# Fitting a nanobody to a bacterial antitoxin subunit

This site on the antitoxin subunit of a bacterial toxin-antitoxin system poses a problem of mixed chemistry. Nonpolar alanine, proline, leucine and phenylalanine side chains share the surface with charged arginines and a polar asparagine. A binder has to cover the greasy parts without stripping water from polar groups that it cannot partner.

Target sequence: MSGYNPEELRATIRSAIQEGEAHIRQLERASTLLSPLFPLSPDSLLSLPEDQVPILDQFIYRFTKLQDSMASRLLPTLHSLLRADDSPRPFLDILSYLEQLGALSSEDRWLFFRALRNNLAHDYPESSQQTAQTLNTLYENWNELRQMFRIARDYFLSYETE

Starting nanobody (VHH) sequence: QVQLQESGGGLVQAGGSLRLSCAASERLSDDYGWGWFRQGPGKEREFAAAIDLEDGRTYYADSVKGRFTISRDNDKNTVYLQMNSLKPDDTAVYYCAALYELYDDGDFGLYQVDYWGQGTQVTVSS

Backbone model:
């Protein structure tokens, strides 16, 4: 196994936090601009104004990037730091461990967002009913993913000042 | 909790073949890829092969492509890795893995793995 290096882990966590905060800033801006469109119907999705399409795309992109960054960097690295062990672990065990410590608010809700991200990757424009439902779910719930990020961030920052 | 159990590892001469099996304690959701990572001596664990449970699409690391074949038996809830033309560099512990999302182009990381097996040793002698 690779050697445990807590200063490298801390640096990775700080970088992941900076990245996540940048994604959240763009999500907040896009969410505000998209407010008149939601909730979407199949008809309103099919007739989406051309100037709103890039804003919706940015919202989806930033949600995906935030969740990917949390999954690939923030949560596993925080887990390794807190366990003092950088060995590979099942990702569900990582989530359970962080939830038990209070560093992740809910494993089930994180998995809900993972499934939602997966549905966005498989959606087709011509399936407007399912796409509208998925986008409405994203819009109504993305604040909870933001809060999950902030809970993990604040846990790390508190850990650093002990 | 899904438990994954590998079998079929062992010692084989270079150029030989082995077939690994991995049985799951319960049926994996179609959202999963099912496959194998491996960890050679002094190396990090790396992706080897997987099959998408939804559509049967297969993925292989460049180092094994053309020599390894992944397949599944839904009735036995088992995935297989047929390893042909084995080289000493294939010596590793092979870990069965259930990966959430095979949507990407085959660049799979450890963070995607929701369940690991215990590992089975494959040793290829020269």
């Amino acid at each position: 196994m690779s050697g445990y290096n807590p200063e490298e882990l801390r640096a990775t966590i700080r970088s992941a936090i900076q990245e996540g905060e940048a994604h959240i800033r763009q999500l907040e801006r896009a969410s505000t601009l998209l407010s008149p469109l939601f909730p979407l119907s199949p008809d309103s999705l099919l007739s989406l104004p051309e100037d709103q399409v890039p804003i919706l795309d940015q919202f989806i992109y930033r949600f995906t990037k935030l969740q990917d960054s949390m999954a690939s960097r923030l949560l596993p690295t925080l887990h390794s730091l807190l366990r003092a062990d950088d060995s590979p672990r099942p990702f569900l065990d990582i989530l359970s461990y962080l939830e038990q410590l209070g560093a992740l608010s809910s494993e089930d809700r994180w998995l809900f967002f993972r499934a939602l991200r997966n549905n966005l990757a498989h959606d087709y424009p011509e399936s407007s009913q399912q796409t509208a439902q998925t986008l409405n779910t994203l819009y109504e719930n993305w604040n909870e993913l933001r809060q999950m990020f902030r809970i993990a961030r604040d846990y790390f920052l508190s850990y650093e000042t002990e | 909790q899904v438990q994954l159990q590998e079998s079929g590892g062992g010692l084989v001469q270079a150029g030989g073949s082995l077939r690994l099996s991995c049985a799951a304690s319960e049926r994996l959701s179609d959202d999963y890829g099912w496959g194998w990572f491996r960890q050679g001596p002094g190396k990090e664990r790396e992706f080897a092969a997987a099959i998408d449970l939804e559509d049967g699409r297969t993925y292989y690391a460049d180092s094994v492509k053309g020599r390894f074949t992944i397949s599944r038996d839904n009735d036995k809830n088992t995935v297989y890795l047929q390893m042909n033309s084995l080289k000493p560099d294939d010596t590793a512990v092979y870990y069965c893995a259930a990966l959430y999302e095979l949507y990407d182009d085959g660049d799979f990381g450890l963070y995607q793995v929701d369940y690991w097996g215990q590992g089975t040793q494959v040793t290829v002698s020269s």

Residues are numbered sequentially along each chain, not by an antibody scheme. All structures and outcomes here are computed from models of the interface, not measured. Each step mutates the working design, meaning the best one so far.

## CDR3 and its neighboring loops

Step 1. The variant with E to F at position 101 and L to K at position 110 is predicted to bind far worse. In the starting CDR3, E101 hydrogen-bonds to target N118 and L110 rests on target P88. Phenylalanine cannot make that side-chain bond, and lysine brings charge to a nonpolar ring. The variant has no reliable bound model, so either explanation is only an inference.

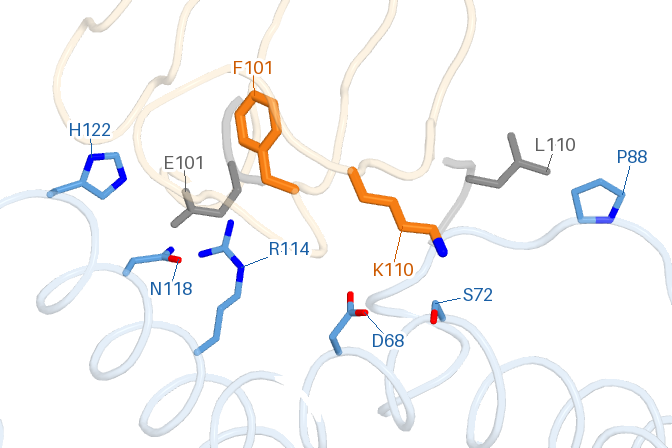
E to F at position 101 and L to K at position 110, with old side chains gray, new ones orange and target residues, including P88 and N118, blue. Throughout, dashed lines are the polar contacts of just the one model drawn; the description keeps to bonds found in a majority of the models.

Step 2. The binder is altered by E to S at position 54 and Y to F at position 100. Its predicted grip loosens greatly. E54, in CDR2, has no lasting contact, while Y100 lies against target R114. The lost hydroxyl may matter, but the variant's placement is too uncertain to tell.

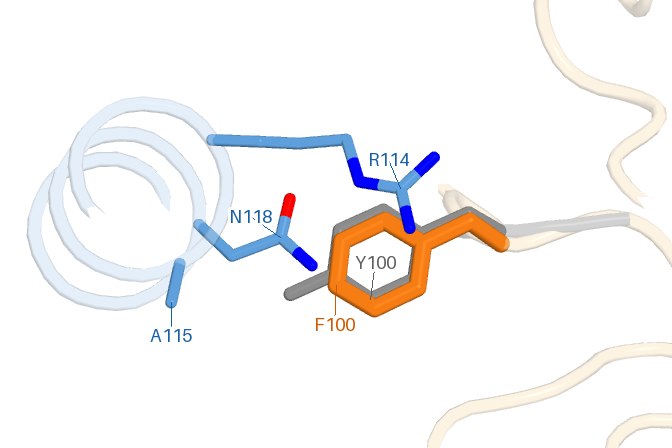
Y to F at position 100, with target R114, A115 and N118.

Step 3. With L to R at position 110 and Y to I at position 115, the modelled hold is far weaker. The original residues meet target P88 and L92, respectively. No dependable complex emerges, though added charge and a lost aromatic ring could each spoil this nonpolar packing.

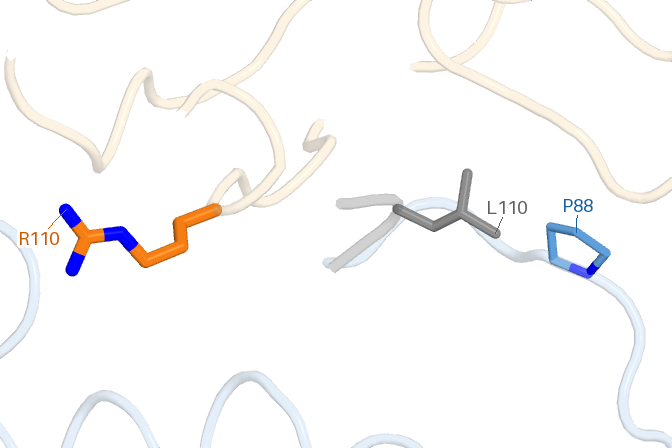
L to R at position 110, overlaid on the earlier design's pose beside target P88.

Step 4. For predicted binding, V to T at position 113 with Y to F at position 115 is very harmful. V113 hydrogen-bonds to target F91, backbone to backbone, and Y115 leans on target L92. The new residues could in principle do both jobs, so these contacts do not explain why the variant finds no clear position.

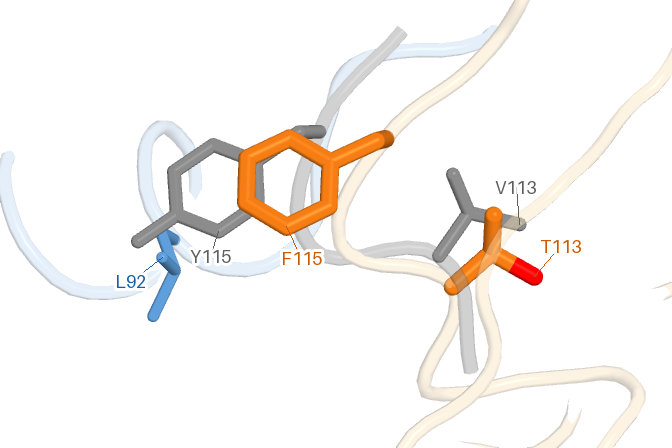
V to T at position 113 and Y to F at position 115, with target L92.

## The target's arginine-bearing helix

Step 5. The variant with Y to H at position 100 and D to E at position 114 is expected to bind far worse. Binder D114 touches target L92 and forms a salt bridge with target R114, the arginine that binder Y100 also meets. A smaller ring and a longer acid may fit it poorly, although the new contacts cannot be resolved.

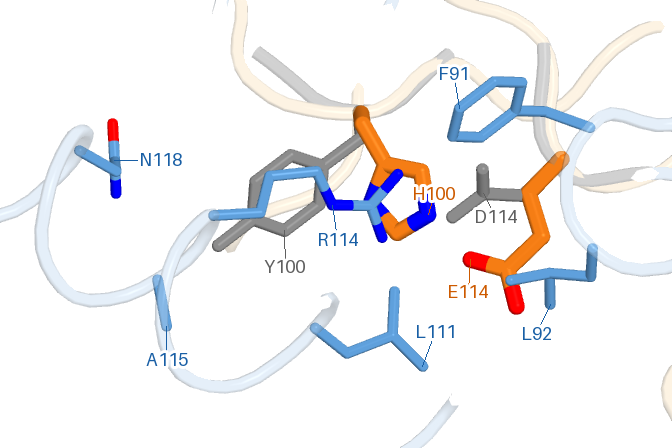
Y to H at position 100 and D to E at position 114, overlaid on the earlier pose with target L92, R114 and N118.

Step 6. The binder receives E to Y at position 101 and D to E at position 114. Its computed grip is much looser, with no trustworthy bound arrangement. Tyrosine replaces the acid that bonds to target N118, and glutamate's extra methylene may misalign the bridge to target R114.

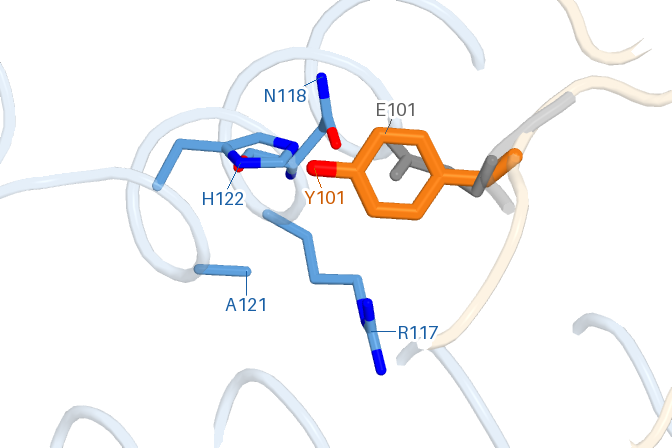
E to Y at position 101, overlaid on the earlier pose with target R117, N118, A121 and H122.

Step 7. With Y to D at position 32 and Y to F at position 103, the predicted hold is far weaker. Y32, in CDR1, only grazes target R114, and Y103 sits against target A121. The variant cannot be placed reliably, and these modest contacts do not account for so large a loss.

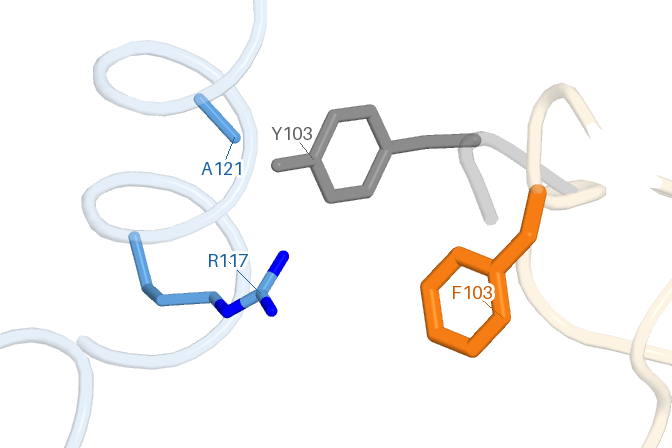
Y to F at position 103, with target R117 and A121.

Step 8. For modelled binding, E to D at position 101 with Y to W at position 111 is beneficial. The shorter acid gives up the hydrogen bond to target N118 but stays against it, and gains a salt bridge to target R117. Tryptophan covers target A71 and S72 as tyrosine does, and its broader ring may suit such small side chains. Either mutation could be responsible, and both enter the working design.

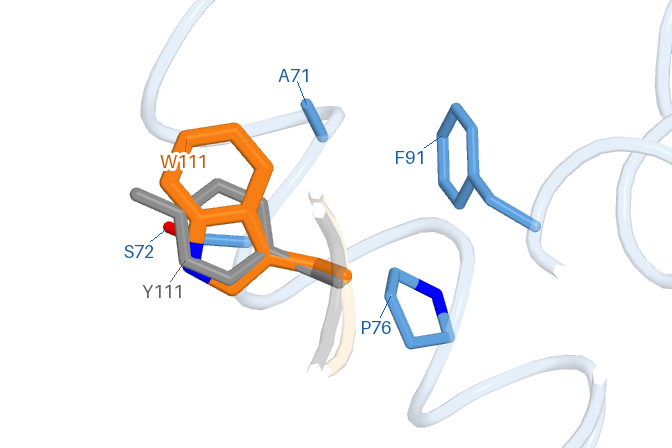
Y to W at position 111, with target A71, S72, P76 and F91.

Step 9. The variant with Y to F at position 100 and D to F at position 101 is predicted to bind worse than the new working design. F100 still meets target R114 and also reaches target N118. However, F101 forfeits the bridge to target R117 and only brushes N118, while binder Y103 leaves target A121. These losses plausibly outweigh the gain.

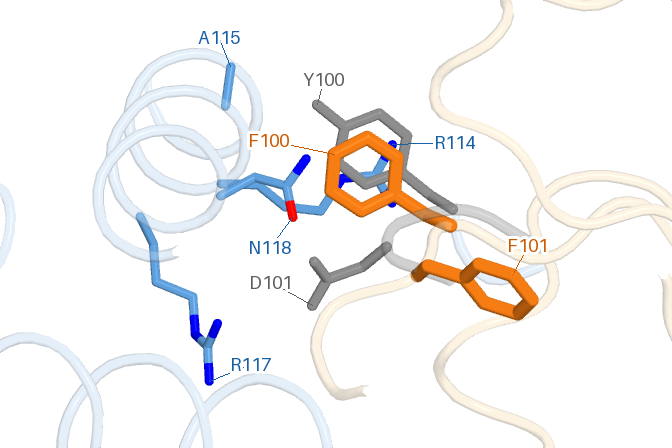
Y to F at position 100 and D to F at position 101, with target R114, R117 and N118.

Step 10. The binder is altered by Y to F at position 100 and D to N at position 101. Its expected grip loosens sharply, and its orientation becomes uncertain. Neutral asparagine cannot keep the salt bridge to target R117, and the ring beside target R114 again lacks its hydroxyl. Both may contribute.

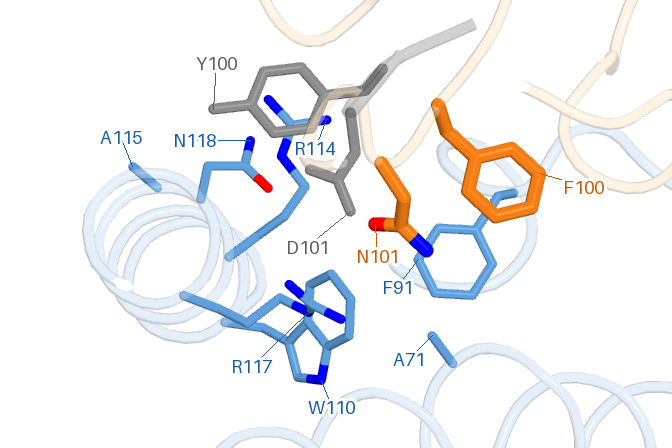
Y to F at position 100 and D to N at position 101, with target residues including R114, R117 and N118.

## The nonpolar patches and the face around target N118

Step 11. With L to A at position 110 and W to Y at position 111, the computed hold is far weaker. Both side chains shrink, one at target P88 and the other at target A71 and S72. Reduced packing is a reasonable guess, with no firm model to confirm it.

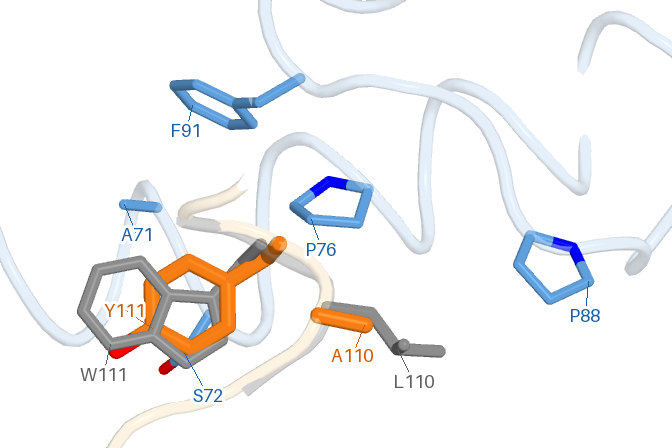
L to A at position 110 and W to Y at position 111, with target A71, S72 and P88.

Step 12. For predicted binding, Y to L at position 100 with D to S at position 104 is very harmful, and no bound geometry is convincing. Binder D104 has no consistent partner at this stage. That casts suspicion on losing the flat ring against target R114, though the lost charge may also count.

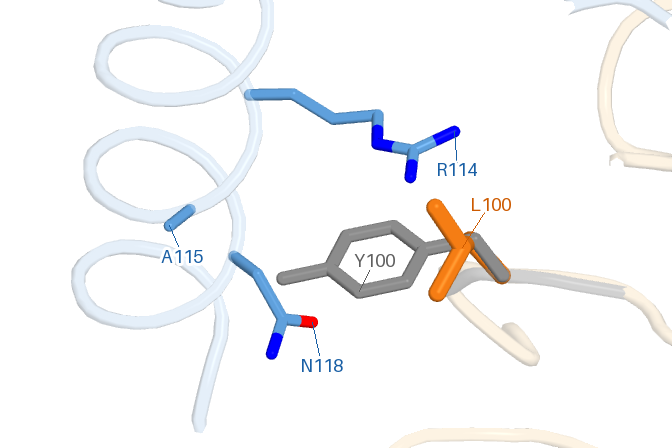
Y to L at position 100, overlaid on the earlier pose with target R114, A115 and N118.

Step 13. The variant with D to F at position 101 and G to N at position 109 is predicted to bind far better. Position 101 trades its salt bridge with target R117 for a backbone hydrogen bond to target N118. Binder Y103 gains a backbone bond to the same asparagine, Y100 now touches it, and L102 settles against target R117. This suggests that the loop reseats. Position 109 has no stable contact before or after, but replacing glycine might restrain the loop. Since F101 also appears in step 9, it cannot take the credit alone. Both mutations are carried forward.

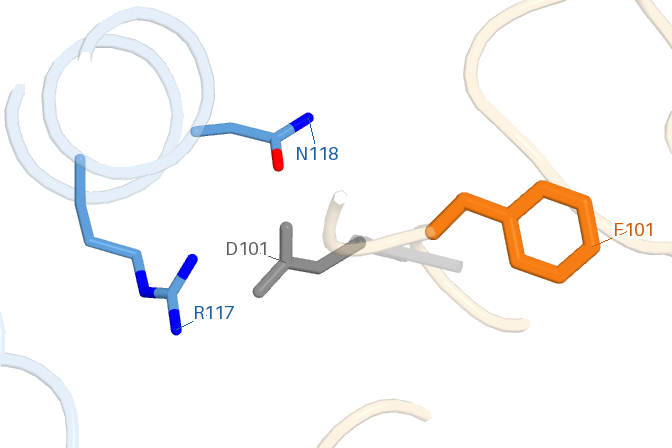
D to F at position 101, with target R117 and N118.

Step 14. The binder receives Y to Q at position 103 and W to Q at position 111. Its modelled grip is greatly loosened. Y103 engages target N118, A121 and H122, whereas Q103 holds nothing steadily. Q111 leaves target A71 and S72 for P76. Binder F101 also loses its bond to target N118, and binder D104 loses the salt bridge it now makes to target R117. The rings may therefore support the wider loop.

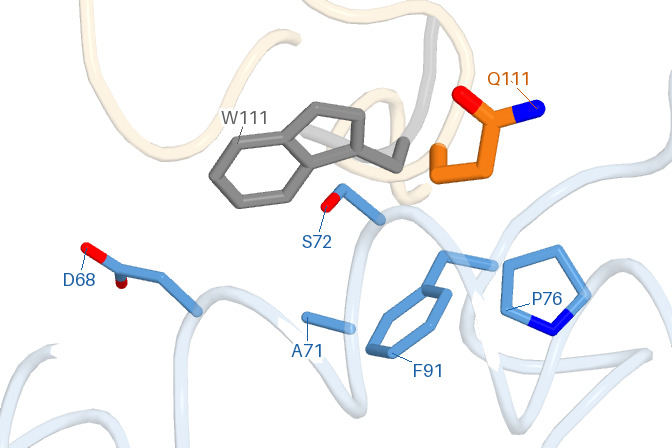
W to Q at position 111, with target A71, S72 and P76.

Step 15. With Y to W at position 100 and Y to E at position 103, the predicted hold is far weaker. Both tyrosines contact target N118. Tryptophan may crowd that space, and glutamate seems a poor cover for target A121, but the variant's own contacts remain undetermined.

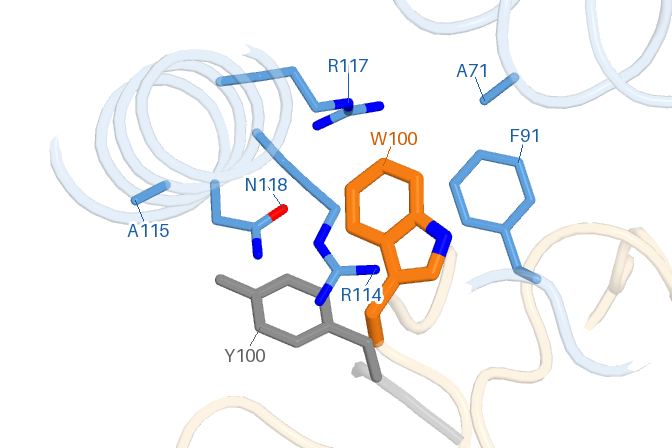
Y to W at position 100, with target residues including R114, A115 and N118.

Step 16. For computed binding, D to Y at position 104 with D to L at position 114 is very harmful. The aspartates pair with target R117 and R114, respectively. Uncharged replacements cannot form either salt bridge, which may be why no credible complex results.

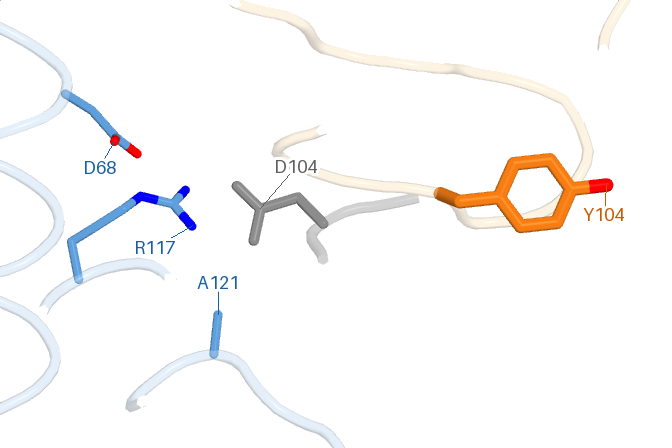
D to Y at position 104, overlaid on the earlier pose with target D68, R117 and A121.

## The whole interface

The best design comes from step 13 and is predicted to bind far better than the start, with a confidently modelled interface. Its net mutations are E to F at position 101, G to N at position 109 and Y to W at position 111.

Final sequence: QVQLQESGGGLVQAGGSLRLSCAASERLSDDYGWGWFRQGPGKEREFAAAIDLEDGRTYYADSVKGRFTISRDNDKNTVYLQMNSLKPDDTAVYYCAALYFLYDDGDFNLWQVDYWGQGTQVTVSS

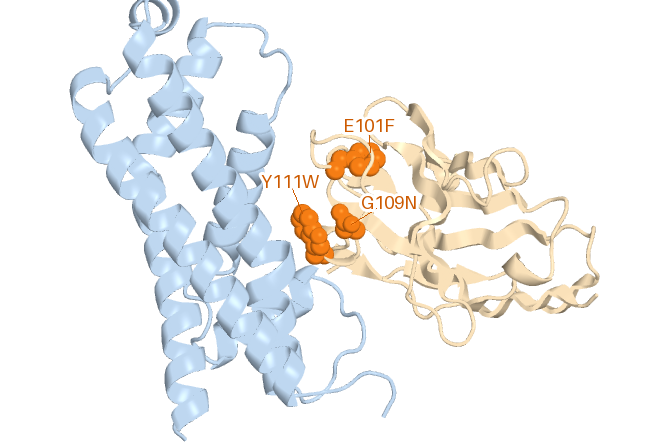
The final complex, with the target pale blue, the binder pale orange and side chains that differ from the start as orange spheres.

The predictions favor a CDR3 that combines aromatic packing, backbone hydrogen bonds and acids facing arginines. On the binder, that means tyrosines at 100 and 103 around target N118, a large aromatic at 111 over target A71 and S72, and aspartates at 104 and 114 for target R117 and R114. F101 is favored in company with Y100 and N109, with L102 against target R117. Binder V113 and Y115 hold target F91 and L92, while framework R45 and W116 cover the target loop from P88 to P90.

The predictions disfavor variants that replace Y100, Y103, Y115 or D114 in the binder, even conservatively, as well as those that remove the acid at 104, put glutamine at 111, or make L110 small or charged. Because the mutations come in pairs, each single-position preference remains an inference.